# Substitutions in a nanobody against a VOC domain-containing protein

The target is a VOC domain-containing protein, possibly a single domain of a longer chain, and the binder is a 122-residue nanobody.

Target sequence: MIKFAYTILYVQNVTKTVDFYEKAFGFTRKFIAPGNDYAELLVGETTLSFAAVALAKTNLKNGFIESNLEDKPFGIEIGFTTDNVIETIATAEKAGALIVENPKTKPWGQTVAYLRDPDGFLIEICTPMN

Starting design: QVQLQESGGGLVQPGGSLRLSCSASGSTLPMDAMGWYRQALGKQRELVANILIDGTTKYIDSVKGRFTISRDNAKNMVYLQMNSLKPEDTAVYFCNAYLVSGDSPAGAHEYWGQGTQVTVSS

Structure prediction before any mutation:
Amino acid sequence: MIKFAYTILYVQNVTKTVDFYEKAFGFTRKFIAPGNDYAELLVGETTLSFAAVALAKTNLKNGFIESNLEDKPFGIEIGFTTDNVIETIATAEKAGALIVENPKTKPWGQTVAYLRDPDGFLIEICTPMN
Amino acid sequence: QVQLQESGGGLVQPGGSLRLSCSASGSTLPMDAMGWYRQALGKQRELVANILIDGTTKYIDSVKGRFTISRDNAKNMVYLQMNSLKPEDTAVYFCNAYLVSGDSPAGAHEYWGQGTQVTVSS
């Protein structure tokens, strides 16, 4: 049996990234590991995780491309829904997010915005469909 | 595959009326939004009216009080009743629709009809 257990973002500073997601979106940390190189947040019914780049490199001999704001985001997005997109965007920007697409109301009535977190990962913020 | 088919365009005198219709075939689900755009010769395509699945409507200011958009969700049809037509309403009118699969805009698909000509002249 296979379960979707977590998504892991590789970041430079785990504690700083956890602080961002808590301040921007109000998520609750599950823990930060001893040594501050791995952490988990509870996001609804699922886990959003962070590993330090240095820790992740110990498991991947051929490495990976590190995310950063100077390059384009990876072709992955993390989506959050809220009834208050404009308020959420303002809070996330104060916490250190970069707004890449301001809130726009789509022709079907959904409001959508796009951010990058301080590590450069792409985030979609939108109102729920029905 | 969803396809949109317009009908009801034509030539009419100023002050006249036309009713445009558009059917969306190839989906058993109602469209999340349907609407009408128009493009006059040498101009950019512009929204005329839009109607959401729940009946919420939006019009550009120049047509308010003259045009009425409506839809039949069971038949996947949208209509534009155009009254008190003016020469500046002359354009190709395009049916437009959106089907949003799931909750993300990444799953949204946009559809266009081929257009129907509306000409208002004496």

All structures and binding outcomes here are computer predictions, not measurements. Residues are numbered sequentially along each chain, not by an antibody scheme.

The starting design gathers around a target loop bearing Pro107 and Trp108. Five binder side chains pack against that tryptophan: Ala33 from CDR1, Leu52 from CDR2, and Tyr98, Val100 and Ala108 from CDR3. Binder Tyr98 also touches target Pro107, whose backbone forms a hydrogen bond with binder Asn50.

CDR3 also reaches the neighboring strands. Binder Asp103 makes a backbone hydrogen bond to target Gln110 and, along with Val100, rests against target Met129. Binder Ser104 hydrogen-bonds to target Glu124, and binder Pro105 lies against target Val112 and Glu124.

Each trial modifies the parent, meaning the best design so far, and is compared with it.

## Trial 1: Y98W/D103E

Binding is evaluated for Y98W/D103E, which is predicted to help. Binder Trp98 covers target Pro107 and Trp108 as the tyrosine did, with a larger ring. Binder Glu103 keeps the backbone hydrogen bond to target Gln110 but lacks the aspartate's packing on Met129. These contacts do not explain the gain, and neither substitution can be credited alone. The variant becomes the parent.

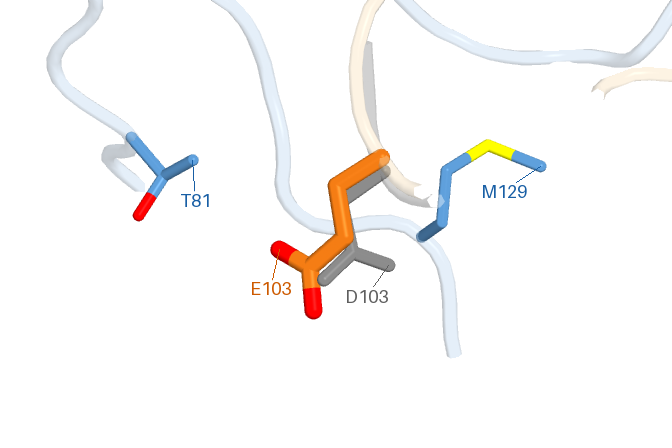
D103E near target Thr81 and Met129, with the old side chain in gray, the new one in orange and target residues in blue. Each close-up shows one of several predicted models, with close polar atoms joined by dashes; only those that persist from model to model count as bonds in the text.

## Trial 2: A33Y

With A33Y in place, the binder is predicted to underperform the parent. In CDR1, Ala33 touches target Trp108, and the tyrosine reaches both Trp108 and Pro107. However, binder Asn50 loses its hydrogen bond to the Pro107 backbone, and binder Pro105 trades a contact with target Trp108 for contacts with Gln110 and Cys126. The large ring may push its neighbors out of position. Ala33 stays.

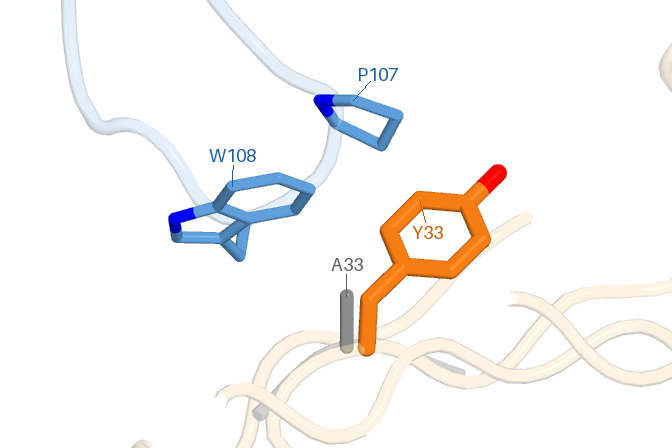
A33Y beside target Pro107 and Trp108.

## Trial 3: L52W

The computed verdict on L52W is strongly detrimental. Like the leucine, binder Trp52 packs against target Trp108. It also forms a hydrogen bond to the backbone of target Pro107, while binder Asn50 loses its own. The indole seems to displace an existing interaction, and its bulk may fit poorly against this loop. The parent keeps Leu52.

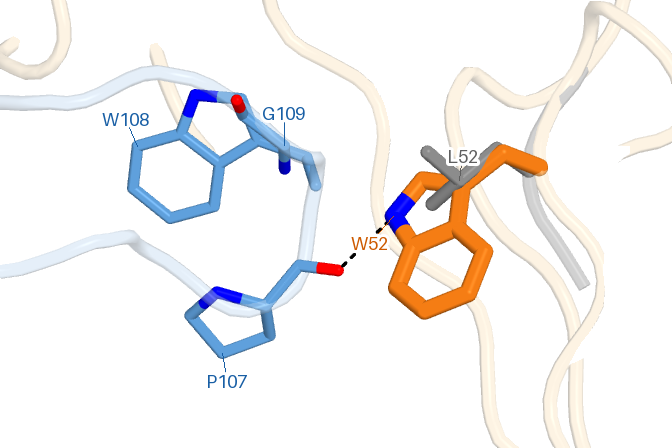
L52W beside target Pro107, Trp108 and Gly109.

## Trial 4: W98M/P105S/A108F

The predicted consequence of W98M/P105S/A108F is greatly weakened binding. In the parent, all three CDR3 residues touch target Trp108, with Trp98 also covering Pro107, and Pro105 covering Val112 and Glu124. The variant has no reliable docking arrangement, so its contacts cannot be read. Losing an aromatic ring, loosening the proline's backbone constraint and replacing a methyl with a benzyl group could each contribute. None is kept.

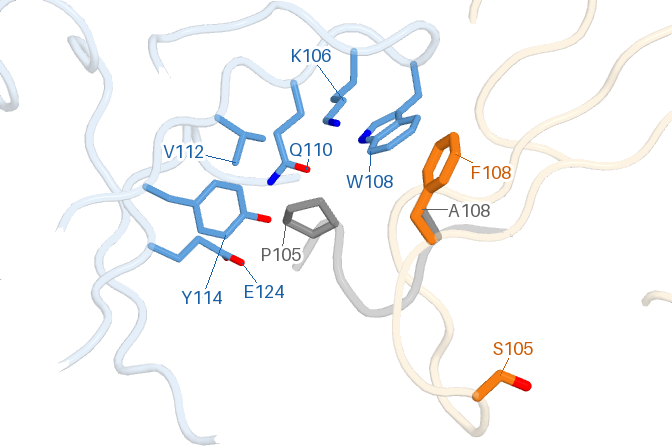
P105S and A108F, with the variant laid onto the parent's pose, near target Lys106, Trp108, Val112 and Glu124.

## Trial 5: P105F

Binding is evaluated for P105F, which hurts it severely in the prediction. Binder Pro105 fits against target Trp108, Val112 and Glu124, but with phenylalanine the nanobody cannot be placed with confidence. A large, rigid, nonpolar ring may be hard to accommodate in this partly charged patch. The parent is unchanged.

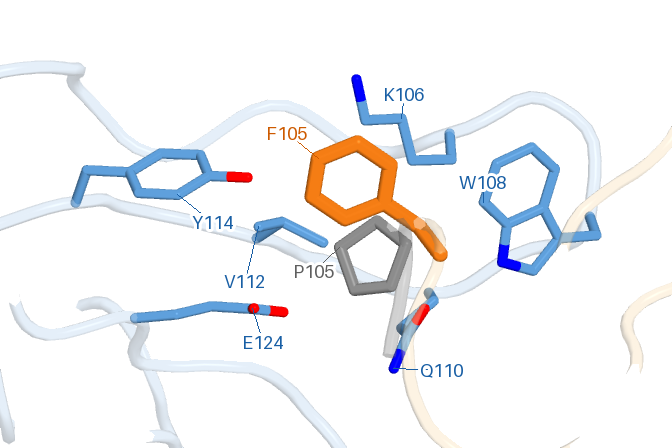
P105F among target Lys106, Trp108, Val112, Tyr114 and Glu124.

## Trial 6: P105E

With P105E in place, the binder is expected to outbind the parent. Binder Glu105 preserves the proline's packing on target Trp108 and Val112. It adds a salt bridge with target Lys106, and both packs against and hydrogen-bonds to target Tyr114. Elsewhere, binder Asp32 gains a contact with target Met129.

Glutamate plausibly suits this patch because its methylene groups lie along the nonpolar surface while its carboxylate reaches polar partners. Those gains apparently outweigh the nearby like charge of target Glu124. Glu105 is carried forward.

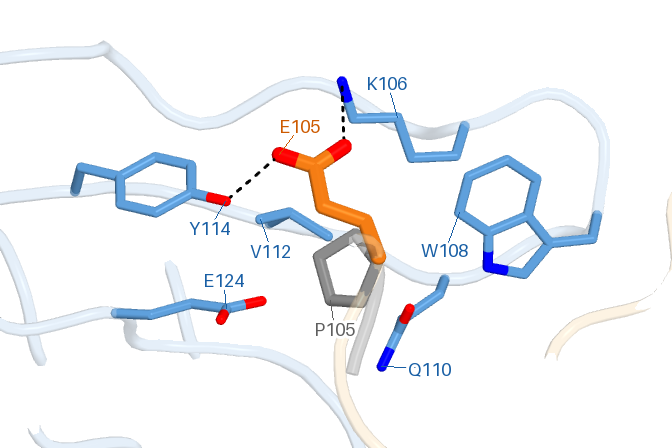
P105E among target Lys106, Trp108, Val112, Tyr114 and Glu124.

## Trial 7: N50T/V100L

N50T/V100L is judged detrimental to predicted binding. Binder Thr50 makes no lasting target contact, so the asparagine's hydrogen bond to the Pro107 backbone is gone. Binder Leu100 touches target Trp108 and Met129 just as valine does, while binder Asp32 slips off Met129. The lost hydrogen bond is a likely cause, since threonine has a shorter reach, but the leucine may share responsibility. Both are dropped.

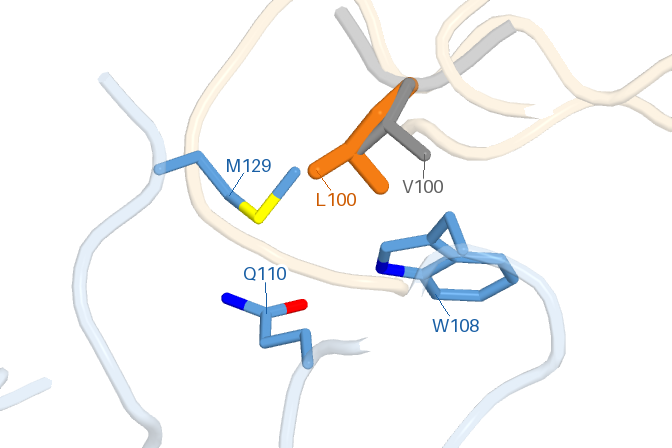
V100L near target Trp108, Gln110 and Met129.

## Trial 8: I53V/E103K

The expected consequence of I53V/E103K is preserved binding. Binder position 53, in CDR2, has no persistent target contact with either side chain. In the current parent, Glu103 makes its backbone hydrogen bond to target Gln110, packs on target Met129 and hydrogen-bonds to the Met129 backbone. Lys103 does all three, although binder Asp32 loses its Met129 contact.

Tolerance of a charge reversal suggests that position 103 works through its backbone and a long side chain with a polar tip, whatever the sign. With no clear gain, the parent stands.

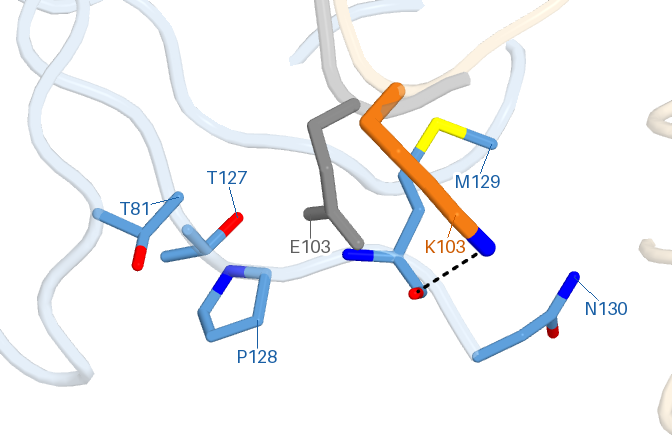
E103K near target Thr81, Thr127, Pro128, Met129 and Asn130.

## Trial 9: N50V/E103M/S104A

Binding is evaluated for N50V/E103M/S104A, which is predicted to hurt. Each substitution removes a polar group and a hydrogen bond. Binder Val50 lets go of target Pro107. Binder Met103 retains the Gln110 bond and the Met129 packing, but not the bond to the Met129 backbone. Binder Ala104 only grazes target Glu124, which the serine hydrogen-bonds.

Binder Glu105 also shifts, gaining packing on target Lys106 and a backbone hydrogen bond to Glu124 while losing packing on Tyr114. This apparently fails to compensate, though the cost cannot be divided among the substitutions. The variant is set aside.

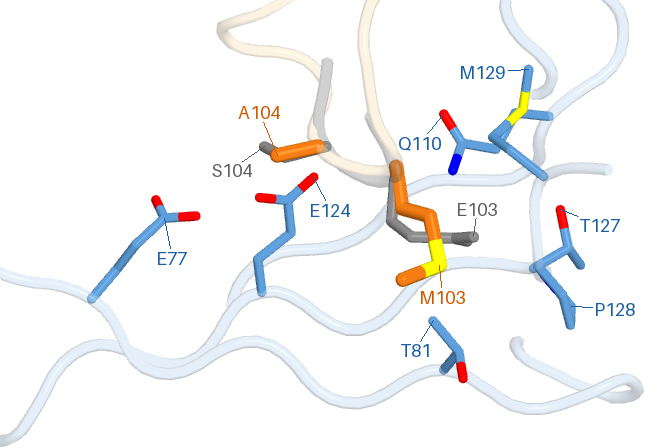
E103M and S104A near target Glu77, Gln110, Glu124 and Met129.

## Trial 10: E105I/A108I

With E105I/A108I in place, the binder is predicted to fall far short of the parent. No dependable complex emerges. Isoleucine at binder position 105 cannot reproduce the salt bridge to target Lys106 or the hydrogen bond to Tyr114. At binder position 108, it puts a branched side chain where only a methyl meets target Trp108. Either could be responsible, and neither is kept.

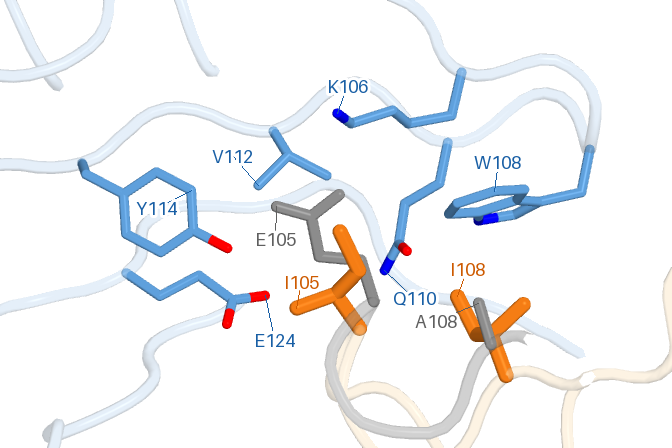
E105I and A108I near target Lys106, Trp108, Val112, Tyr114 and Glu124.

## Trial 11: S104I

The verdict on S104I is a large predicted loss. Binder Ser104 hydrogen-bonds to target Glu124, whereas the isoleucine variant finds no convincing position on the target. The substitution removes a hydroxyl and brings nonpolar bulk next to a carboxylate. Since the Ala104 variant still docks without that hydroxyl, size or branching probably adds to the damage. Ser104 stays.

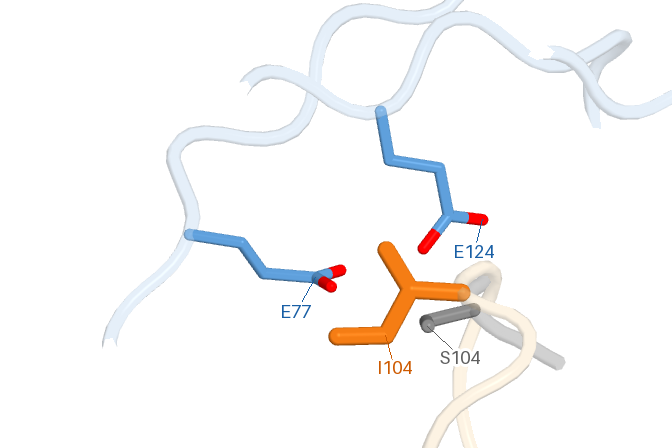
S104I near target Glu77 and Glu124.

## Trial 12: I53L/G102E

The modelled consequence of I53L/G102E is much weaker binding. In the parent, binder Ile53 has no regular target contact and Gly102 only brushes target Met129, so lost contacts do not explain why the variant cannot be docked reliably. Glycine may permit a CDR3 backbone shape that glutamate disfavors, though an effect of Leu53 cannot be excluded. The parent is retained.

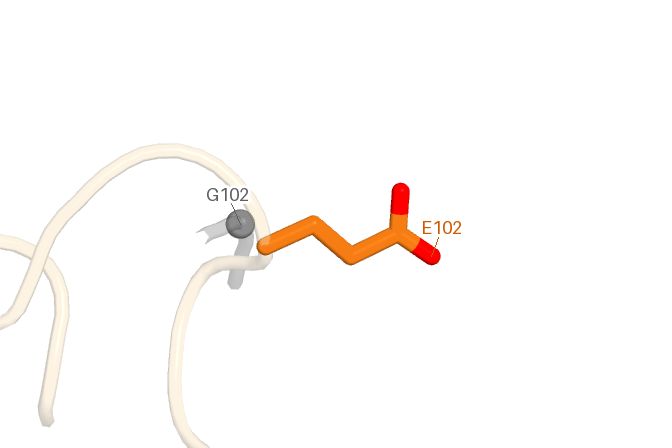
G102E, with the variant laid onto the parent's pose and no target residue close enough to be drawn.

## Trial 13: L52T/W98Y/A106L

Binding is evaluated for L52T/W98Y/A106L, which helps in the prediction. Binder Thr52 maintains the leucine's contact with target Trp108 using a smaller side chain. Position 98 returns to tyrosine and still covers target Pro107 and Trp108. In CDR3, Leu106 lightly touches target Glu77, where the alanine has no stable contact. Binder Asp32 loses its packing on target Met129.

These modest changes do not clearly account for the gain, but they show that tryptophan is not required at position 98. All three substitutions pass into the new parent.

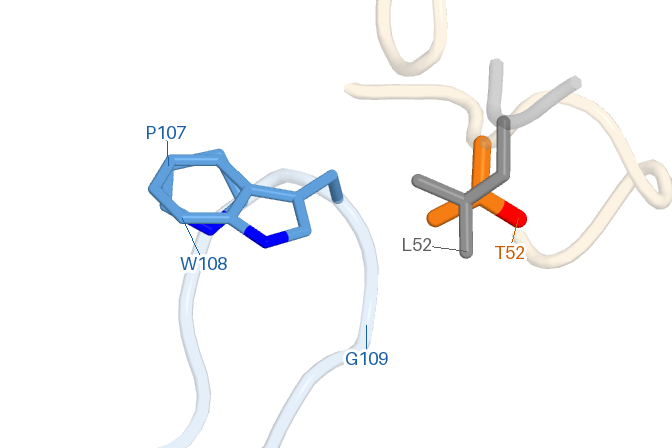
L52T beside target Pro107, Trp108 and Gly109.

## Trial 14: D32K/E105D

With D32K/E105D in place, the binder is expected to underperform the parent by a wide margin. In CDR1, Lys32 packs against target Trp108 and Met129, which the aspartate only skims. Binder Asp105 keeps the salt bridge to target Lys106, the hydrogen bond to Tyr114 and the packing on Trp108 and Val112. It gains packing on Lys106, loses it on Tyr114 and remains near the like-charged Glu124.

So much survives that the size of the drop is unexplained. The shorter acid may reach its partners less comfortably, or the charge reversal at position 32 may be costly. Both substitutions are discarded.

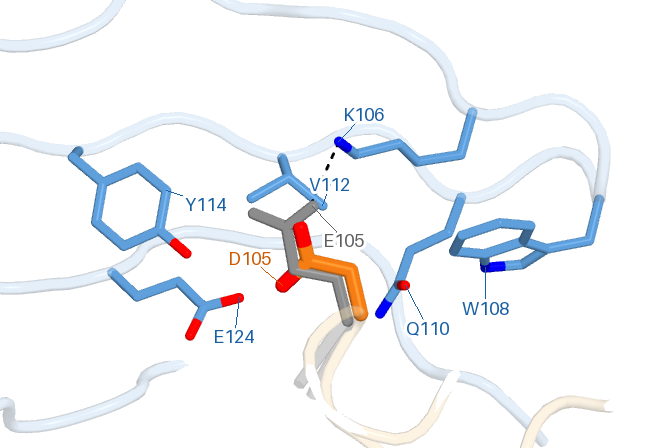
E105D among target Lys106, Trp108, Val112, Tyr114 and Glu124.

## Trial 15: D32R/A33L/Y98L

D32R/A33L/Y98L is rated strongly detrimental to computed binding. Binder Arg32 packs on target Met129, which the aspartate only grazes. In the parent, Ala33 and Tyr98 each touch both target Pro107 and Trp108, but Leu33 keeps only Pro107 and Leu98 only Trp108. Binder Asn50 also loses its hydrogen bond, and Thr52 comes away from Trp108. The fit around the target loop appears to loosen, with no single substitution identifiable as the cause. The parent stands.

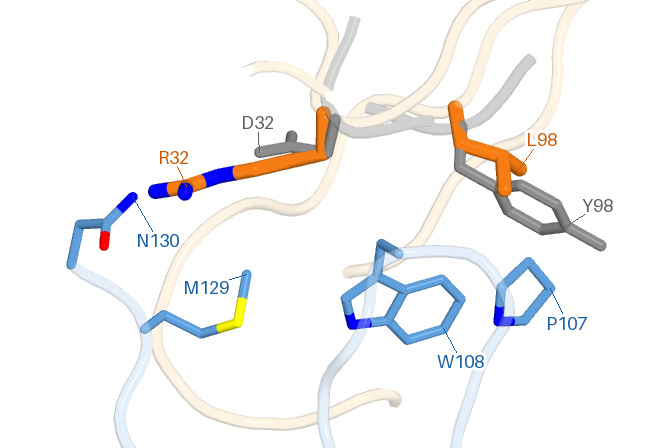
D32R and Y98L near target Pro107, Trp108, Met129 and Asn130.

## The final design

The best design comes from trial 13 and differs from the start by L52T/D103E/P105E/A106L. It has a confidently modelled interface and is predicted to bind far better than the starting nanobody.

Final sequence: QVQLQESGGGLVQPGGSLRLSCSASGSTLPMDAMGWYRQALGKQRELVANITIDGTTKYIDSVKGRFTISRDNAKNMVYLQMNSLKPEDTAVYFCNAYLVSGESELGAHEYWGQGTQVTVSS

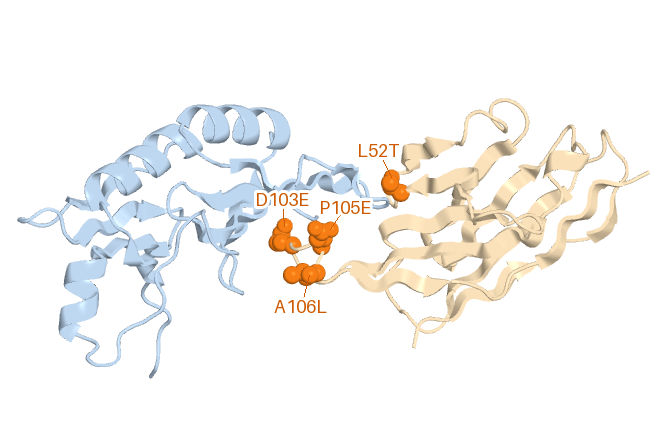
The whole final complex, with the target in pale blue, the binder in pale orange and side chains that differ from the start as orange spheres.

## What this target wants from a binder

The predictions favor a close fit around target Pro107 and Trp108. The best design supplies an aromatic ring at binder position 98, small alanines at 33 and 108, threonine at 52 and valine at 100. Asn50 appears worth preserving, since every docked variant that loses its hydrogen bond to the Pro107 backbone fares worse.

On the neighboring strands, the predictions favor glutamate at binder position 105, where it pairs with target Lys106 and Tyr114 while packing on Trp108 and Val112. Position 104 suits a small hydrogen-bond donor, serine, facing target Glu124. Position 103 appears to accept a long side chain of either charge beside target Met129, with its backbone bonded to Gln110.

The predictions argue against large aromatics at binder positions 33, 52 and 105, and against isoleucine at 104. Enlarging Ala108, replacing Gly102, putting a positive charge at 32, shortening Glu105 and removing the ring at 98 all accompany large predicted losses, but each is tested only alongside other substitutions, so those warnings are less certain.